The target is the 16S rRNA (guanine(966)-N(2))-methyltransferase RsmD from Bacilli bacterium.

Target sequence: MRIIAGDFKGRTIKTIKGLSTRPTLDKVREALFNILGQYFDGGVALDLFAGSGALGIEALSRGMEKCIFVDVNYEAIKMIKENLKNLGIDSCEVIKNDAIKALDGSLKGYQFDLVFLDPPYKKNLIDTILQKLIDNNLLKKDATIVVESSKEESFMENYKSLVFQKAYVYGITKLSIYKNVGDDYD

Starting minibinder sequence: QEDEDEDEDDLNLIKSLKVLKGDKEKNLKYKLTDKGRIELIIDPDISVEISQKEFQFLKKHGIVKGTPKQ

All structures and binding outcomes described here are computer predictions, not measurements.

The first round changed the binder's Ser16 to Met and Ser47 to Trp. Ser16, in the first helix, lay against the target's Ala31 and Ile35 and hydrogen-bonded to Tyr168 and the Ala31 backbone. Ser47, in the third strand, paired its backbone with that of target Val169. Computed binding went down sharply, and the starting design was kept. The variant had no reliable placement on the target. Methionine may have overfilled a space suited to a small hydroxyl group, though the bulky tryptophan could also be responsible.

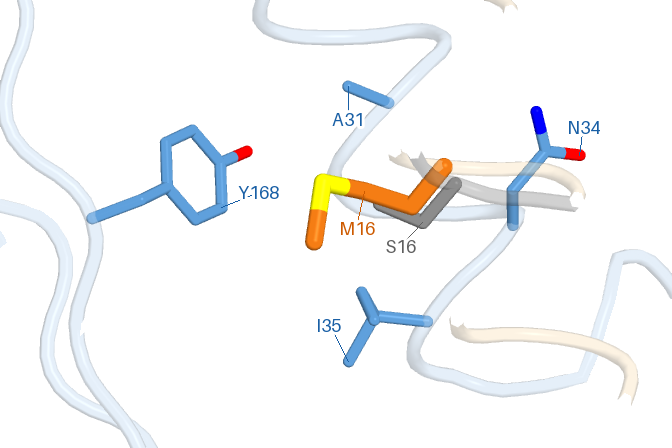
Ser16 to Met beside target Ala31, Asn34, Ile35 and Tyr168, with the old side chain gray, the new one orange and target residues blue. The close-ups each come from a single predicted structure, whose polar contacts are dashed; a bond that most other predictions lack is treated as absent in the text.

Round two combined Asn12 to Tyr, Lys15 to Thr and Lys35 to Glu. On the binder's first helix, Asn12 touched target Asn34 and Ile35, and Lys15 touched Asn34, while Lys35, in a loop, formed a salt bridge with target Glu157. The variant ranked far lower, and its contacts could not be trusted. Facing Glu157 with another negative charge is a plausible cause, but cannot be separated from the helix changes.

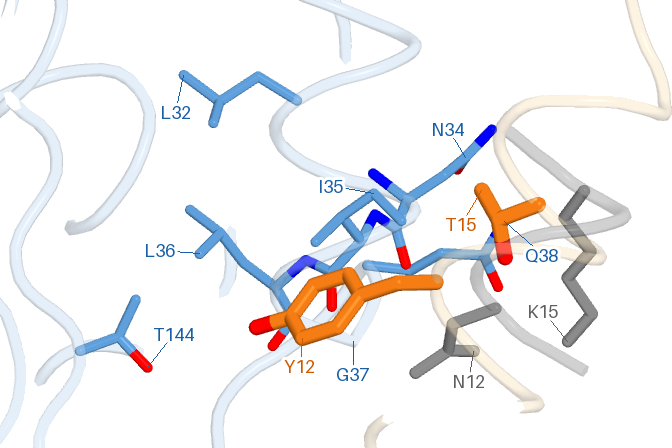
Asn12 to Tyr and Lys15 to Thr, overlaid on the earlier pose near target Asn34, Ile35 and Gln38.

Round three changed Leu11 to Glu, at a first-helix position with no lasting target contact. Predicted affinity fell. The glutamate did not engage the target either, but binder Asn12 lost its packing against target Ile35, and Ser16 its hydrogen bond to the target's Ala31 backbone. Replacing a hydrophobic side chain with a charge may have shifted how the helix sat.

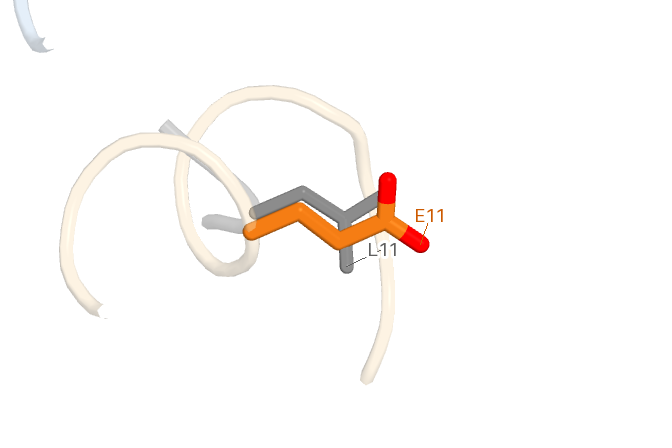
Leu11 to Glu, with no target residue near enough to draw.

Next came Asp5 to Gly, Lys35 to Tyr and Arg37 to Val. Asp5, in a loop, had no regular partner on the target. Lys35 and the second strand's Arg37 both formed salt bridges with target Glu157, and Arg37 also rested on target Phe164. Predicted affinity was much lower, and no dependable complex emerged. Neither tyrosine nor valine is positively charged, so leaving Glu157 unpaired is a likely explanation.

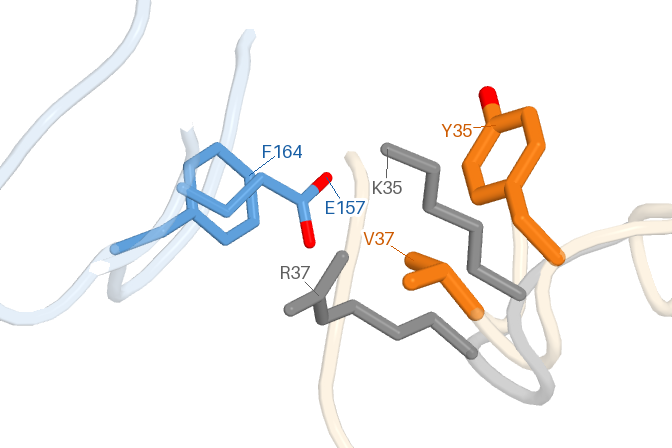
Arg37 to Val and Lys35 to Tyr, overlaid on the earlier pose beside target Glu157 and Phe164.

Round five made Ser16 to Ala, Asp23 to Glu and Glu54 to Asp. Ser16 hydrogen-bonded to target Ala31 and Tyr168, the loop residue Asp23 had no stable contact, and Glu54, in the second helix, formed a salt bridge with target Lys166. Computed binding went down steeply, leaving the binder's position uncertain. Even conservative substitutions can remove something useful: alanine lacks serine's hydroxyl, and aspartate reaches less far than glutamate. Either loss might have mattered here.

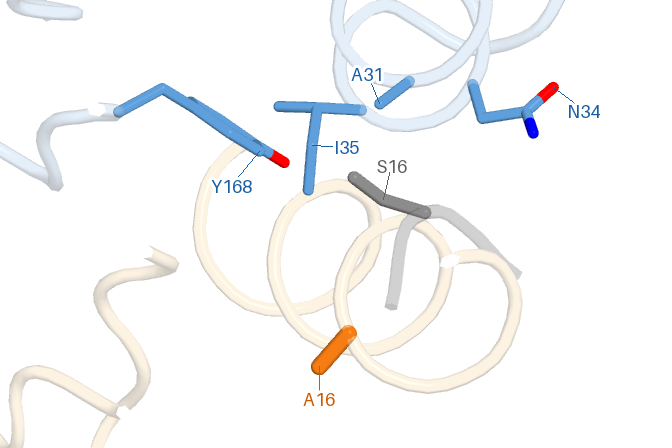
Ser16 to Ala, overlaid on the earlier pose with target Ala31, Asn34, Ile35 and Tyr168.

Round six tested Lys15 to Glu alone, replacing a side chain that lay against target Asn34. This design ranked lower. Glu15 only grazed Asn34, and although binder Glu49 gained packing against target Ala167, Asn12 and Ser16 lost the same contacts as in round three. The longer lysine may have helped seat the helix.

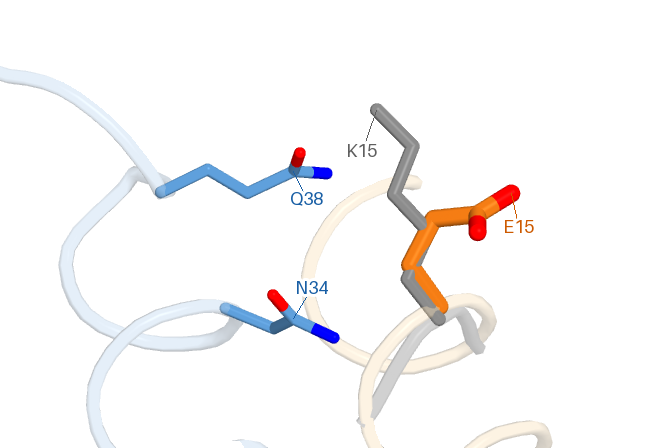
Lys15 to Glu next to target Asn34 and Gln38.

In round seven, the substitutions were Asp45 to Thr, Ile50 to Ser and Glu54 to Arg. The loop residue Asp45 shared a backbone hydrogen bond with target Gly171, and Ile50, in the third strand, just brushed target Lys166, the salt-bridge partner of Glu54. Predicted affinity fell a long way, with no credible bound arrangement. Arginine would be expected to repel Lys166, and losing the hydrophobic isoleucine could also have loosened the binder's fold.

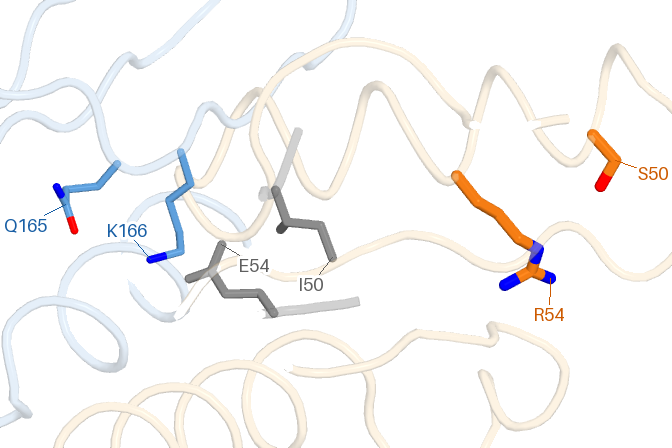
Glu54 to Arg and Ile50 to Ser, overlaid on the earlier pose by target Gln165 and Lys166.

Round eight altered the third strand with Val48 to Tyr and Glu49 to Arg. Val48 sat against target Tyr168, and the Glu49 backbone paired with that of target Ala167. The result ranked far below the starting design, still the best design so far, and could not be placed with confidence. Strand pairing needs backbones to approach closely, which larger side chains may have prevented. The arginine also brought positive charge near target Lys166.

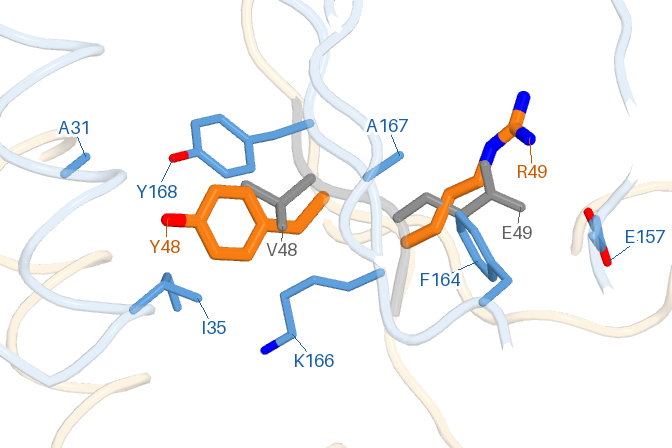
Glu49 to Arg and Val48 to Tyr, with target residues including Lys166, Ala167 and Tyr168.

Round nine changed Glu25 to Asp, in a loop position that made no persistent target contact. Predicted affinity rose, and this became the best design so far. Asp25 did not engage the target either, so the contacts do not explain the gain.

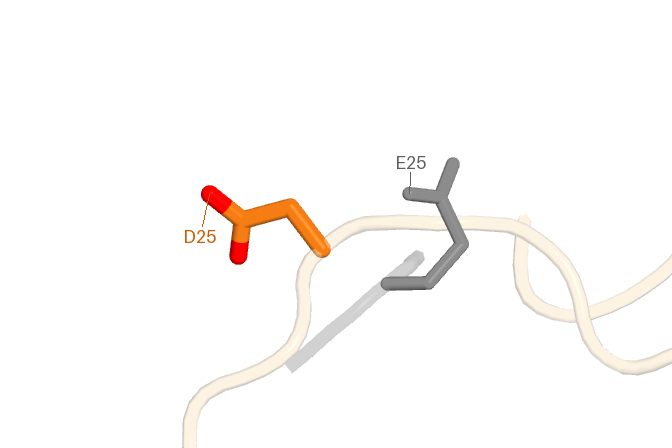
Glu25 to Asp, with the old binder overlaid on the new pose and no target residue in range.

With Asp25 carried forward, round ten made Asp9 to Glu and Lys21 to Met in the first helix. Asp9 formed a salt bridge with target Lys179, whereas Lys21 had no regular partner. Computed binding went up, and both substitutions were kept. Glu9 preserved the salt bridge, while binder Val19 lost contact with target Ala31. Glutamate may reach the lysine more comfortably, and it generally suits a helix better than aspartate, but the methionine could equally have contributed.

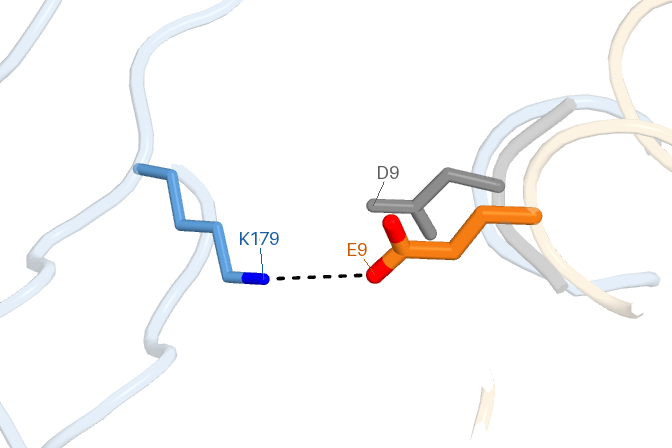
Asp9 to Glu beside target Lys179.

Round eleven paired Asp5 to Glu with Leu40 to Val in the second strand. Neither original residue held on to the target. Predicted affinity was essentially unchanged, and the pair was not adopted. The new residues also stayed out of the interface. Elsewhere, binder Val19 regained target Ala31 and Asp45 lost its hydrogen bond to target Gly171, changes that may have offset each other.

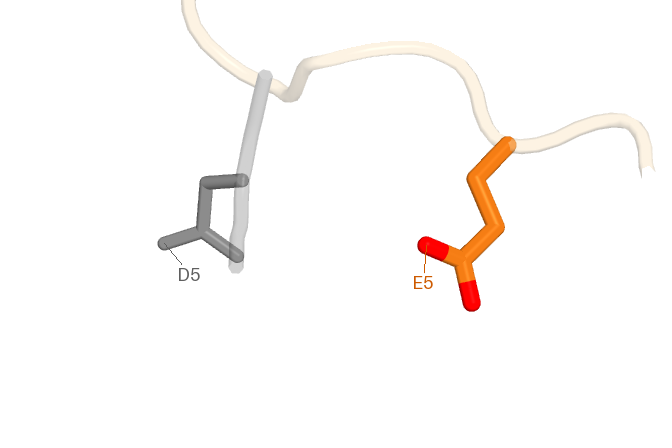
Asp5 to Glu, with the old binder superimposed on the new pose and no target residue nearby.

Round twelve changed Glu9 to Asn and Glu54 to Gln, whose original side chains formed salt bridges with target Lys179 and Lys166, respectively. The variant ranked much lower and gave no trustworthy complex. Amides can hydrogen-bond but carry no charge, which suggests that at least one of these lysines needs an acidic partner.

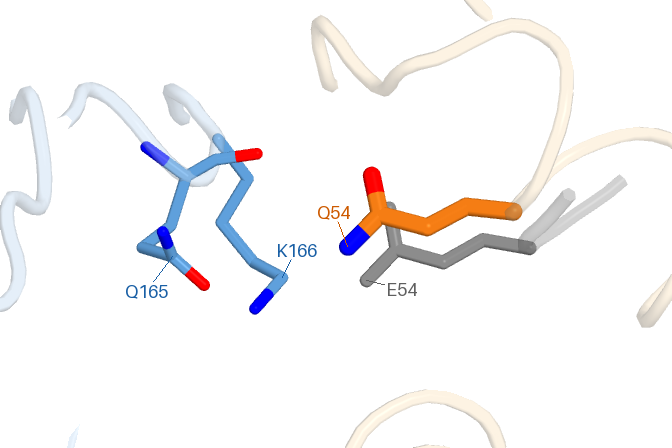
Glu54 to Gln beside target Gln165 and Lys166.

Round thirteen brought Leu17 to Ile in the first helix, with Lys26 to Glu and Thr67 to Glu in loops. None of these positions had a sustained target contact. Predicted affinity was higher, and all three substitutions entered the best design so far. No new contacts appeared to account for this. An effect on the binder's fold or overall charge is possible, and no single substitution can take the credit.

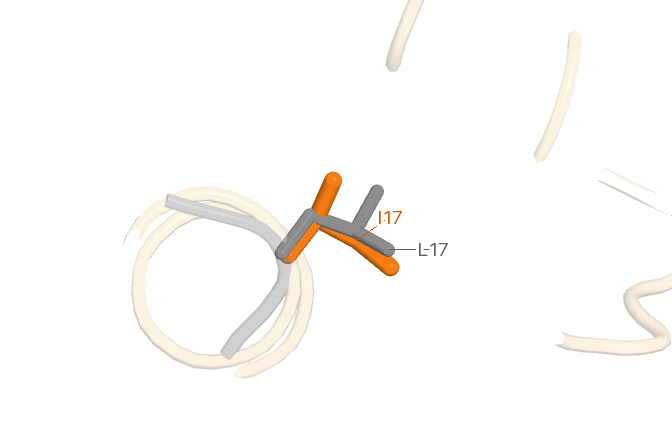
Leu17 to Ile, with no target residue close enough to show.

Round fourteen tried Asp5 to Phe, at the loop position near the binder's N-terminus that lay outside the interface. Computed binding held about level, so aspartate stayed. The aromatic ring found no lasting partner on the target, which probably explains the indifference.

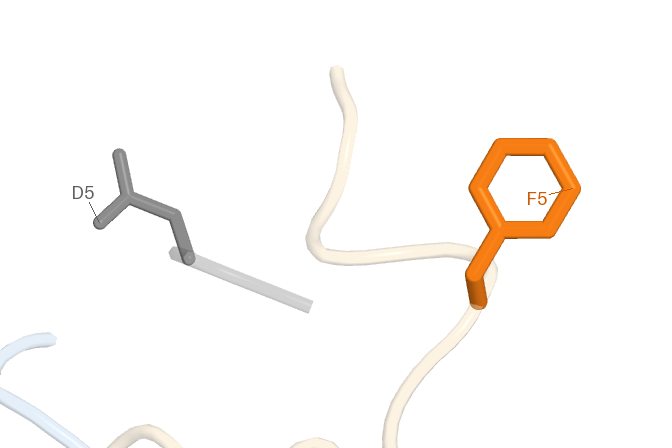
Asp5 to Phe, with the old binder laid over the new pose and no target residue within reach.

In round fifteen, the same unengaged residue was changed on its own, Asp5 to Glu. The design ranked about the same and was set aside. The longer acid still made no stable contact, so extra reach seemed to offer nothing here.

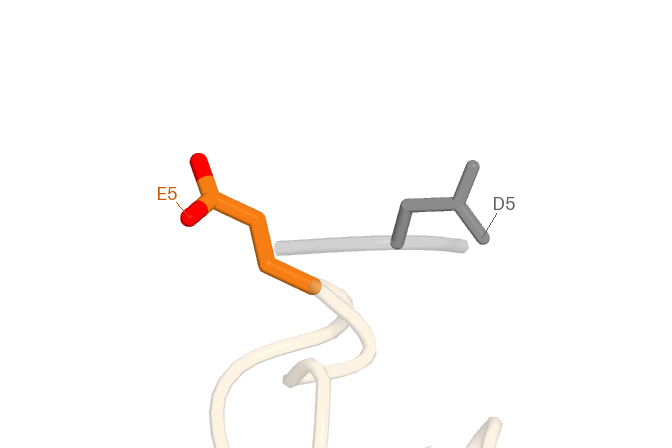
Asp5 to Glu, with the earlier binder fitted onto the new pose and the target too distant to draw.

Round sixteen combined Asp5 to Glu with Asp10 to Leu in the first helix and Tyr30 to His in the first strand. None of these binder residues consistently touched the target. Predicted affinity hardly moved, and nothing was carried forward. The replacements remained unengaged, although binder Leu13 picked up packing against target Lys166. These positions appeared to tolerate the changes, at least in combination.

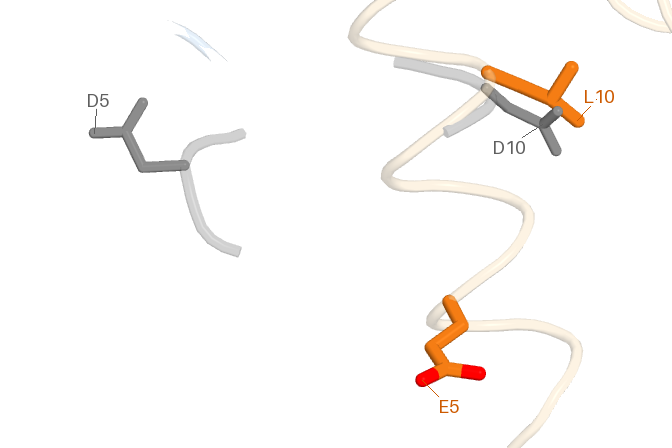
Asp5 to Glu and Asp10 to Leu, with the old binder overlaid on the new pose and no target residue nearby.

Round seventeen made Ser16 to Leu and Arg37 to Phe. Ser16 nestled among target Ala31, Ile35 and Tyr168, while Arg37 engaged target Glu157 and Phe164. Computed binding went down heavily, and the binding geometry was unresolved. Leucine cannot make serine's side-chain hydrogen bonds, nor phenylalanine a salt bridge. A need for the hydroxyl would fit the Met, Ala and Leu variants alike, although each came with other substitutions.

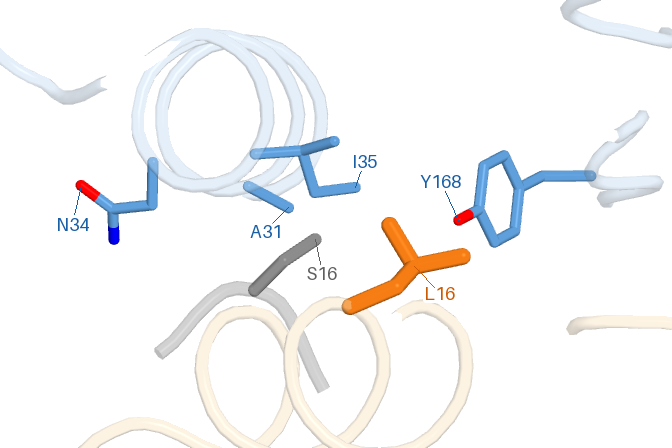
Ser16 to Leu among target Ala31, Asn34, Ile35 and Tyr168.

Round eighteen changed Leu20 to His. From the first helix, Leu20 packed against target Lys27, Val28, Ala31 and Tyr168, and its backbone hydrogen-bonded to Lys27. Predicted affinity fell sharply, and no reliable bound structure remained. Here the loss can be assigned to one substitution. A flat, polar imidazole probably fits this largely hydrophobic patch much less well than leucine does.

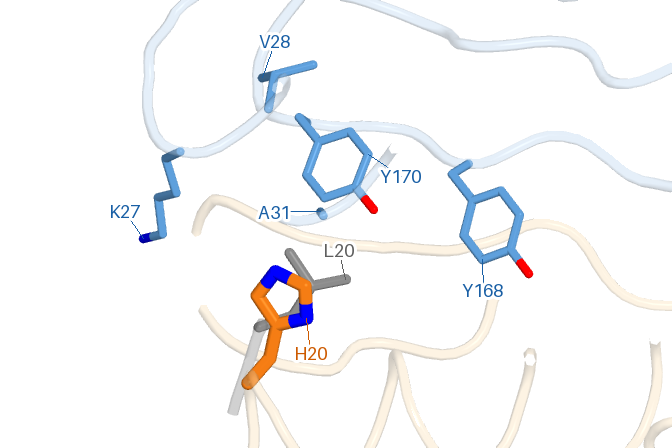
Leu20 to His among target Lys27, Val28, Ala31, Tyr168 and Tyr170.

The best design overall came from round thirteen. It carried Asp9 to Glu, Leu17 to Ile, Lys21 to Met, Glu25 to Asp, Lys26 to Glu and Thr67 to Glu, and it ranked far higher than the start, with a confidently predicted interface.

Final sequence: QEDEDEDEEDLNLIKSIKVLMGDKDENLKYKLTDKGRIELIIDPDISVEISQKEFQFLKKHGIVKGEPKQ

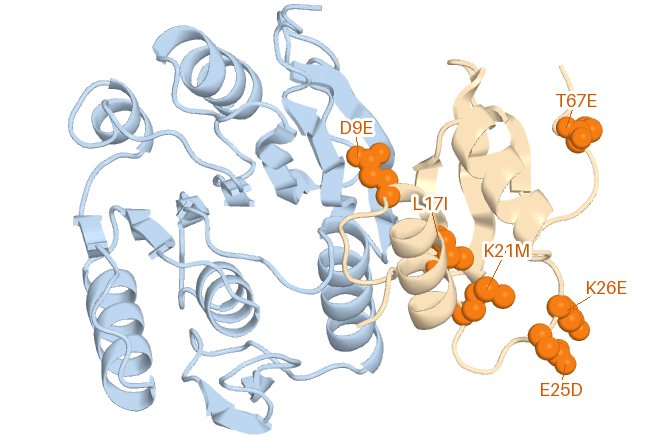
The final complex, with the target pale blue, the binder pale orange and side chains that differ from the start as orange spheres.

Against this target, the predictions favor a binder that lays a helix along target residues Lys27 to Ile35 and pairs a strand with Ala167 to Val169. On the binder's helix, the clearest preference is for hydrophobic leucine at position 20. A small hydroxyl at 16 also appears favored, as does lysine over glutamate at 15, with Asn12, Leu13 and Val19 completing the packing. Binder Asp45, Ser47 and Glu49 supply backbone hydrogen bonds, while the branched, nonpolar Ile46 and Val48 rest on target Thr24 and Tyr168.

Around this core, the predictions favor complementary charges: glutamates at binder positions 9 and 54 for target Lys179 and Lys166, and basic residues at 35 and 37 for target Glu157. They argue against neutralizing or reversing those charges and against adding bulk at 16 or along the pairing strand, though that evidence comes from combined substitutions. Histidine at 20 and glutamate at 11 or 15 were each disfavored alone. Every predicted gain preserved the interface's chemistry, and apart from Glu9, the retained substitutions lay at positions with no lasting target contact.